# Minibinder replacements against an HNH nuclease domain-containing protein

The target is an HNH nuclease domain-containing protein from the Terrabacteria group.

Target sequence: MPQVRVYNLGYDPDTGIGELLHTTTVRHAFGMIRREVAIPVELTMLDERIVPTALELTRELSGAWVEGAGRRSVGFSFRAVHERDHWTCAYCGRSVSRTPACEALLATVDHIQPVSRGGMSSWTNLVSACKECNNRKADRTPVEAGMPLRFEPYDPALSYRVGGHVEDLPILVSA

Starting binder, 66 residues: MVSEETYRRLMRETLEDILEDVRGAESDDFVIEAFEYYSKEFKDWVRMDARREAAGLAPSRSRRRR

A model of the two together, with the target as the first chain:
Amino acid sequence: MPQVRVYNLGYDPDTGIGELLHTTTVRHAFGMIRREVAIPVELTMLDERIVPTALELTRELSGAWVEGAGRRSVGFSFRAVHERDHWTCAYCGRSVSRTPACEALLATVDHIQPVSRGGMSSWTNLVSACKECNNRKADRTPVEAGMPLRFEPYDPALSYRVGGHVEDLPILVSA
Amino acid sequence: MVSEETYRRLMRETLEDILEDVRGAESDDFVIEAFEYYSKEFKDWVRMDARREAAGLAPSRSRRRR
Repeated sequence: MPQVRVYNLGYDPDTGIGELLHTTTVRHAFGMIRREVAIPVELTMLDERIVPTALELTRELSGAWVEGAGRRSVGFSFRAVHERDHWTCAYCGRSVSRTPACEALLATVDHIQPVSRGGMSSWTNLVSACKECNNRKADRTPVEAGMPLRFEPYDPALSYRVGGHVEDLPILVSA
Repeated sequence: MVSEETYRRLMRETLEDILEDVRGAESDDFVIEAFEYYSKEFKDWVRMDARREAAGLAPSRSRRRR
């Protein structure tokens, strides 16, 4: 399942240059578009449907932190990692869950840098992964395993500077 | 199958149409319905231009009337 990239105001669609703020689902992207918080700037055809693949905010996210909003804790947990990643395997892109129809799609949390090599359990070192991909990667980094990440892990608390609607940051809405 | 140039033009025009149609939308469902409507229309436009290209005809005209 593809994720939608969300760029700050000033995205250049001709060059693809912009400030990536976070990613979201297509469903949440529709809500952002409806509320006029963002506009679609890239589309693709997916399974006979046109979907957005990138949005641009309609207002510039200021450099100033909103202290209270920026410090509102999204409780760190492996479930929160899955919610940040929209229950999507970072390596193969398939949907994962705690009750999958196929054991290969069991939701797991992968350390990008493995624990055995000093990797920490942090927002930026953890991603959602299906059991199959996690087992295949084993104690290797994505580069070592030849398994590039499909999306970049981010720390939701550090991305919490959007003027306007808290619900446009799905993880923070749940907190 | 249409040329890459025609496909990109159709997609850009579709993007512009979607932006216009969803302005002031009252619900998320309205936005979803607009994307669904243009998904069907886009497929038809691609098929039409593919047939024209196979027949050696020019692509369809731009639909910038909206």

The target's site combines a helical patch (Phe30, Gly31, Ile33, Arg34), strands (Ile39 to Val41, Leu43 to Met45, Arg49 to Pro52) and the loop residues Glu36 and Glu48. Two binder helices and their connecting loop lie against it.

None of these binders has been made or tested, so all structures and outcomes are computed. Each round modifies the baseline, meaning the best design up to that point.

## Round 1: Arg23 to Lys

The binder's Arg23, in the connecting loop, grazes target Glu36. Predicted affinity after its replacement with Lys stands above that of the baseline. Lysine keeps the positive charge and the faint contact, so the contacts do not explain the gain. Lys23 is carried forward.

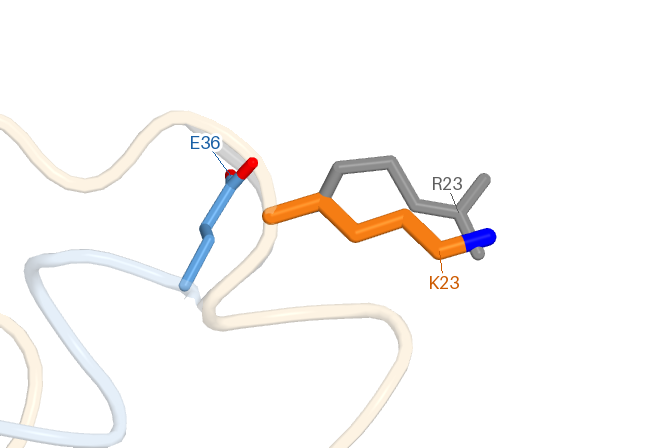
Arg23 to Lys beside target Glu36, with the old side chain gray, the new one orange and target residues blue. Each close-up shows one of several predicted models, with close polar atoms joined by dashes; the text follows the consensus of the predictions, so the two can differ.

## Round 2: Ala25 to Pro and Lys43 to Arg

The binder's loop residue Ala25 brushes target Arg34, while Lys43 in helix 2 forms a salt bridge with target Glu48. Incorporating both replacements is predicted to reduce affinity sharply, and the baseline stays. The variant has no reliable placement on the target. Proline may constrain the loop, or arginine may fit the salt bridge poorly.

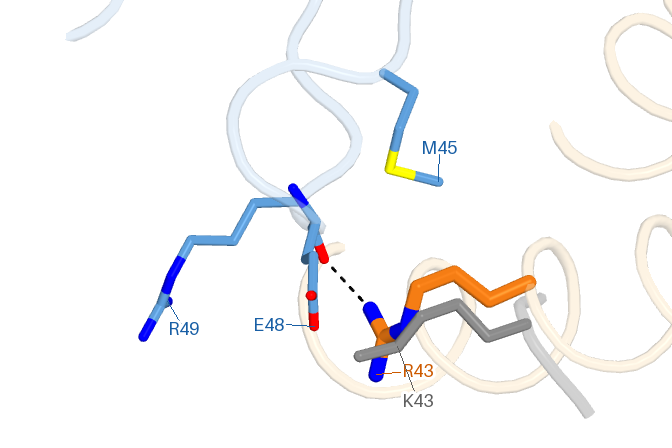
Lys43 to Arg, with target Met45, Glu48 and Arg49.

## Round 3: Leu19 to Ile and Val22 to Thr

In binder helix 1, Leu19 rests on target Ile39 and Pro40, and Val22 on target Ile33. Modelled binding by the double variant surpasses that of the baseline. Both new residues keep the same partners. Preserving size while adjusting shape and polarity may refine the fit, though neither can be credited separately. Both join the baseline.

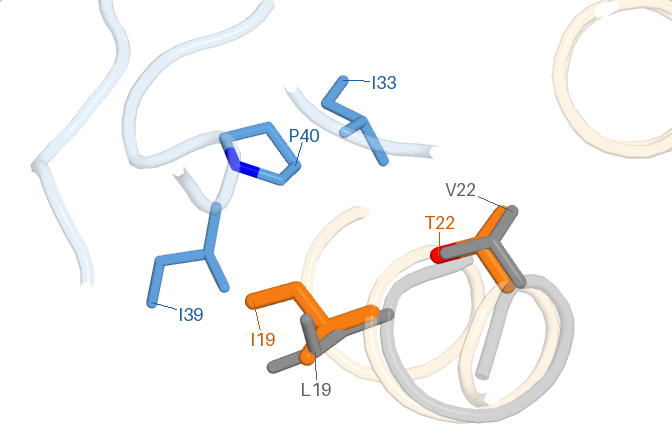
Leu19 to Ile and Val22 to Thr, with target Ile33, Ile39 and Pro40.

## Round 4: Asp28 to Val

Asp28, early in binder helix 2, forms a salt bridge with target Arg34. The model indicates severely impaired binding for the Val variant, which is dropped. Its position on the target is uncertain. Valine cannot pair with arginine's charge, so losing the bridge is a likely cause.

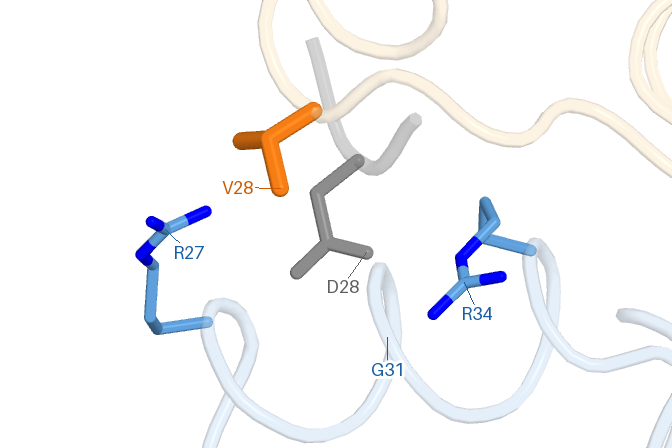
Asp28 to Val, overlaid on the baseline pose, with target Arg27, Gly31 and Arg34.

## Round 5: Met11 to Ile and Ile18 to Met

In binder helix 1, Met11 lies against target Leu43, and Ile18 lightly meets target Pro40, Leu43 and Ile50. Predicted affinity after this exchange stands far below that of the baseline, which is retained. No dependable complex emerges. Both positions remain hydrophobic, suggesting that side-chain shape matters at one or both.

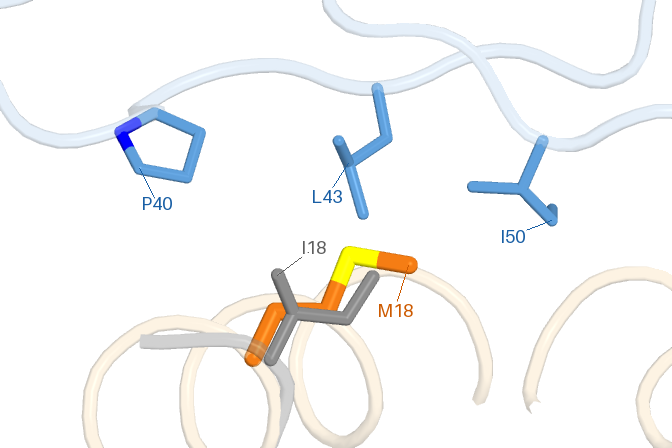
Ile18 to Met, with target Pro40, Leu43 and Ile50.

## Round 6: Leu15 to Met and Val31 to Ala

Leu15 in binder helix 1 covers target Pro40, Val41 and Leu43, while Val31 in helix 2 nestles against target Phe30, Ile33 and Arg34. Incorporating the pair is expected to reduce affinity greatly, and neither is kept. The binding arrangement is unresolved. Alanine may leave a gap, and flexible methionine may pack less well than leucine.

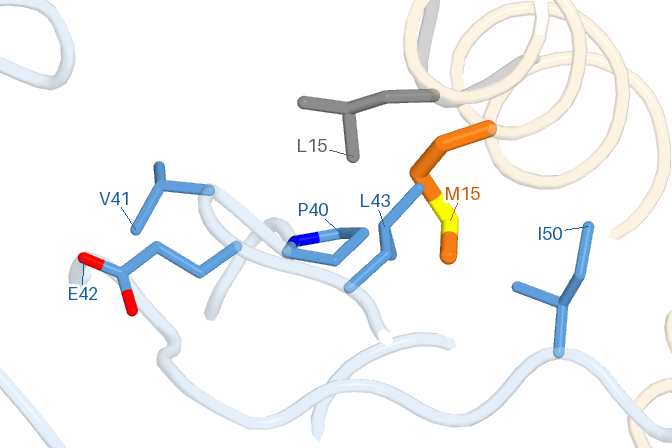
Leu15 to Met, with target Pro40, Val41, Leu43 and Ile50.

## Round 7: Val31 to Met

This round changes only the binder's Val31, seated among target Phe30, Ile33 and Arg34. Computed binding by the Met variant trails the baseline by a wide margin, so valine stays.

Met31 still meets target Ile33 and Arg34 but loses Phe30. The binder's Phe35 also loses target Ile33, Leu43 and Val51, and new contacts by binder Met11, Asp28 and Lys43 do not compensate. Position 31 seems to need a close size match, with the longer side chain disturbing the packing a helical turn away.

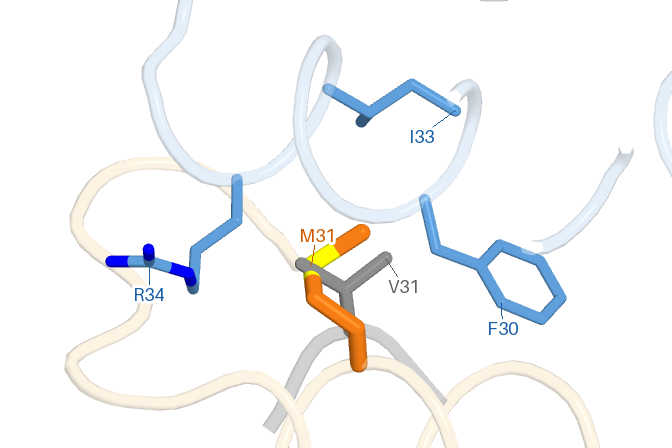
Val31 to Met, with target Phe30, Ile33 and Arg34.

## Round 8: Ser39 to Leu

Ser39 in binder helix 2 sits against target Arg49 and hydrogen-bonds to the backbone of target Ile50. The model predicts heavily impaired binding with Leu, leaving the baseline unchanged. It finds no convincing placement. Leucine lacks the hydroxyl for that bond and probably crowds the strand.

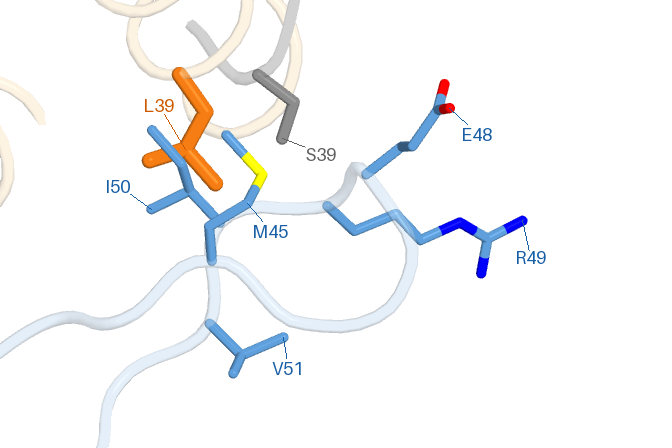
Ser39 to Leu, overlaid on the baseline pose, with target Arg49, Ile50 and their neighbors.

## Round 9: Ile18 to Thr

The binder's Ile18 makes only glancing contact with target Pro40, Leu43 and Ile50. Predicted affinity after replacement with Thr stands far below that of the baseline, so isoleucine remains.

Thr18 no longer reaches target Ile50, and binder Phe35 loses target Val51, although binder Met11 and Ser39 gain packing against Ile50. Isoleucine's shape and hydrophobic bulk may support the surrounding interface more than its light contacts suggest.

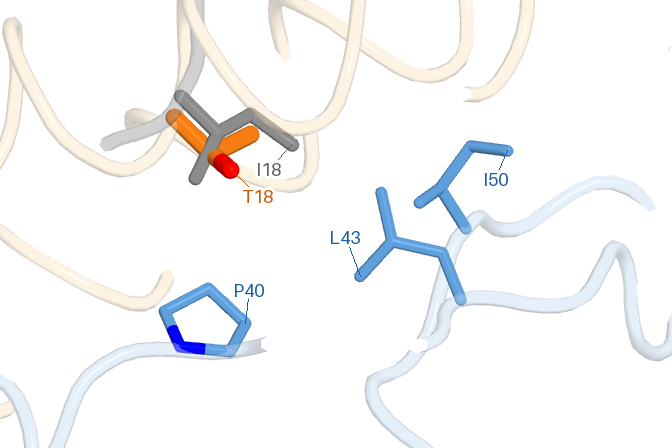
Ile18 to Thr, with target Pro40, Leu43 and Ile50.

## Round 10: Met11 to Leu

The binder's Met11 leans on target Leu43. Incorporating Leu is predicted to reduce affinity, and the replacement is discarded. Leu11 only skims target Leu43 and Ile50. Methionine's longer, unbranched chain probably reaches this surface better than a branched one.

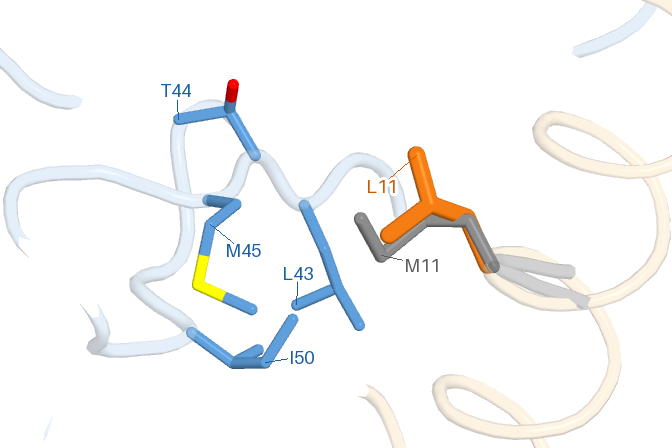
Met11 to Leu, with target Leu43, Thr44, Met45 and Ile50.

## Round 11: Tyr7 to Leu and Val31 to Met

Tyr7 in binder helix 1 brushes target Met45, and binder Val31 contacts target Phe30, Ile33 and Arg34. Modelled binding by this variant falls far behind the baseline, which stays. No trustworthy pose results. Met31 alone is already costly in round 7, so the effect of Leu7 is unknown.

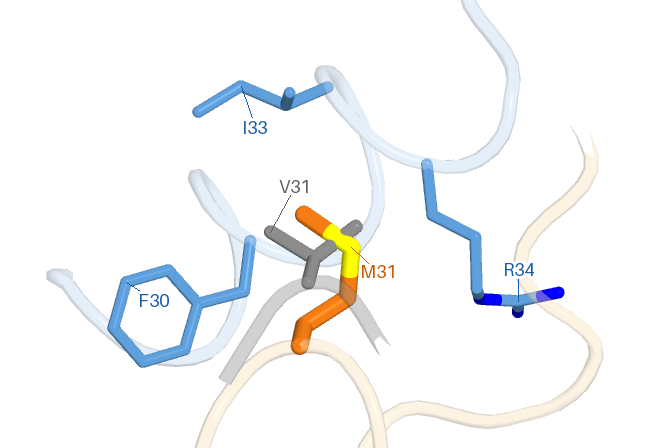
Val31 to Met, with target Phe30, Ile33 and Arg34.

## Round 12: Ile32 to Asp

Ile32 in binder helix 2 lies against the ring of target Phe30. The model points to badly impaired binding with Asp, which is not adopted. The variant cannot be placed with confidence. Aspartate is short and charged, and probably offers the ring too little nonpolar surface.

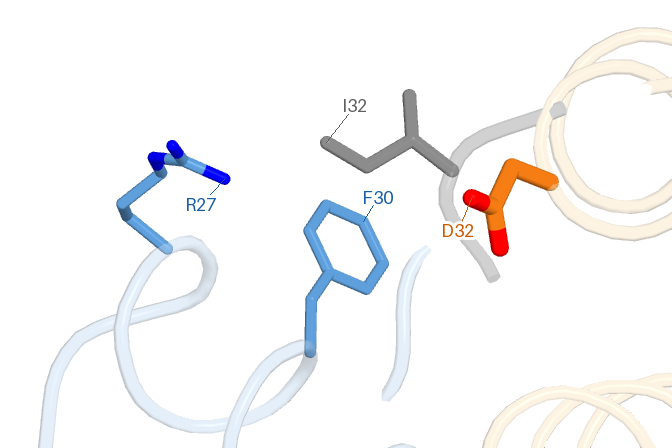
Ile32 to Asp, overlaid on the baseline pose, with target Arg27 and Phe30.

## Round 13: Val31 to Ile and Ile32 to Met

The binder's Val31 and Ile32 both touch target Phe30, and Val31 also meets target Ile33 and Arg34. Predicted affinity after both replacements stands far below that of the baseline, so neither is kept. The pose is indeterminate. Extra bulk at position 31 would be consistent with round 7, but Met32 could also be responsible.

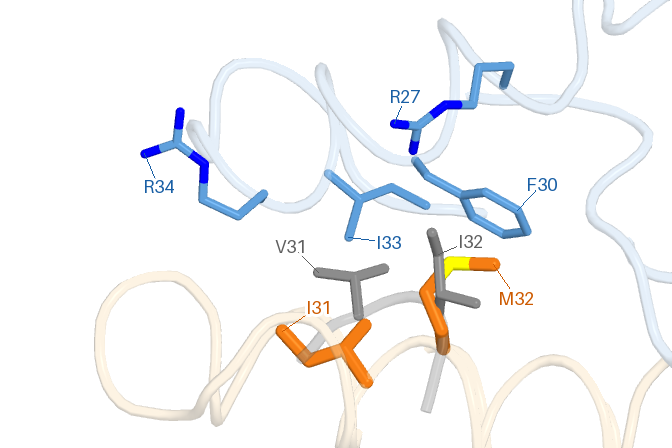
Val31 to Ile and Ile32 to Met, overlaid on the baseline pose, with target Phe30, Ile33 and Arg34.

## Round 14: Leu15 to Phe and Lys43 to Arg

The binder's Leu15 rests on target Pro40, Val41 and Leu43, and its Lys43 pairs with target Glu48. Incorporating Phe and Arg is expected to reduce affinity steeply, and the baseline holds. No credible complex forms in the model. The ring may be too bulky. Arg43 also appears in round 2, but is never tried alone.

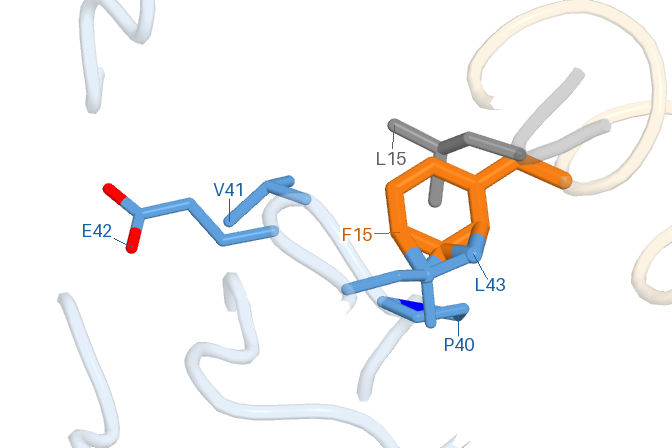
Leu15 to Phe, with target Pro40, Val41, Glu42 and Leu43.

## Round 15: Ile32 to Glu and Leu57 to Gly

The binder's Ile32 contacts target Phe30, while its loop residue Leu57 has no consistent target partner. Computed binding by the double variant trails the baseline badly, and it is set aside. The binder shifts position, and neither new residue holds a lasting target contact. The contacts do not reveal which replacement drives the shift.

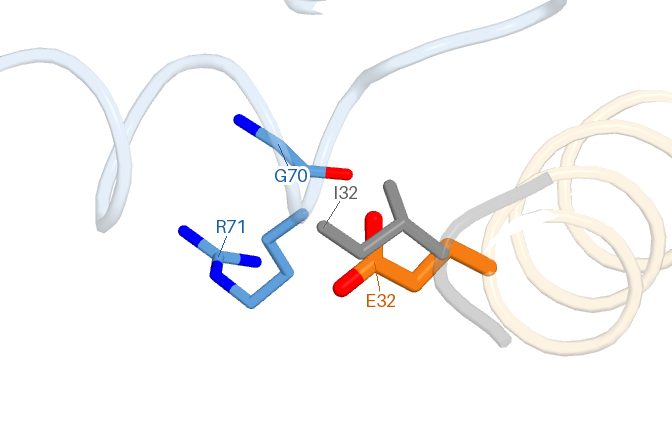
Ile32 to Glu, with the two binder models superimposed and target Gly70 and Arg71 shown.

## Round 16: Ile32 to Glu, Tyr37 to Asn and Tyr38 to Arg

In binder helix 2, Ile32 meets target Phe30, Tyr37 has no regular target contact, and Tyr38 grazes target Ile50. The model predicts improved binding for the three together, and all enter the baseline.

Glu32 keeps the contact with target Phe30, perhaps because its carbon chain is longer than aspartate's. Asn37 stays clear of the target, and Arg38 grazes Ile50. Binder Met11 and Ser39 gain packing against target Ile50, and binder Lys43 adds a hydrogen bond to the backbone of target Glu48. No single replacement can be credited, and the contrast with round 15 suggests that Glu32's effect depends on its accompanying changes.

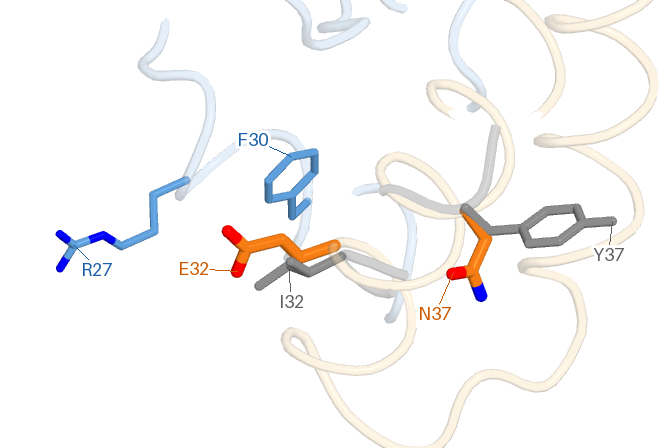
Ile32 to Glu and Tyr37 to Asn, with target Arg27 and Phe30.

## The resulting design

The best design overall comes from round 16 and carries Ile19, Thr22, Lys23, Glu32, Asn37 and Arg38. Its interface is modelled with confidence, and its predicted binding is far better than that of the starting binder.

Final sequence: MVSEETYRRLMRETLEDIIEDTKGAESDDFVEEAFENRSKEFKDWVRMDARREAAGLAPSRSRRRR

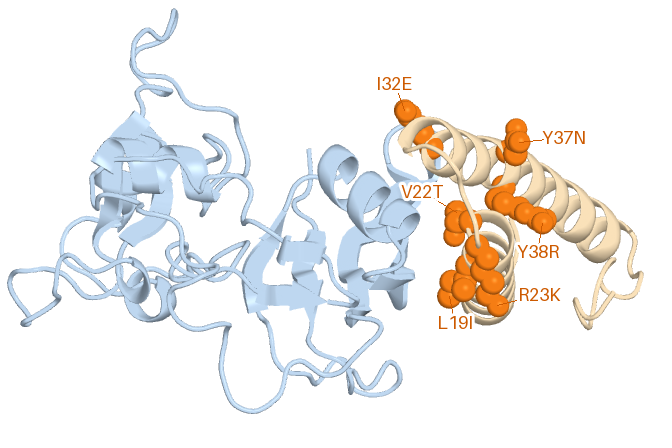
The final complex, with the target pale blue, the binder pale orange and side chains that differ from the start as orange spheres.

## What this target wants from a binder

The predictions favor a closely fitted hydrophobic center. Binder Phe35, never varied here, spans the target's helical patch and strands, with compact Val31 beside it and Phe42 over target Met45 and Ile50. From helix 1, long Met11 and branched Leu15, Ile18 and Ile19 face the strands, while small Thr22 meets target Ile33.

Around that center, they favor complementary polar groups. Binder Asp28, Glu36 and Lys43 pair with target Arg34, Arg49 and Glu48, respectively. Binder Ser39 hydrogen-bonds to the backbone of target Ile50, and the backbone of binder Gly24 bonds to target Glu36. Position 32 needs to reach target Phe30, with Ile or, alongside Asn37 and Arg38, with Glu.

The clearest replacements to avoid at binder positions are Leu at 11, Thr at 18, Val at 28, Met at 31, Asp at 32 and Leu at 39, each predicted to weaken binding on its own. Replacements at binder positions 15 and 43 also warrant caution, although they are tried only in combinations.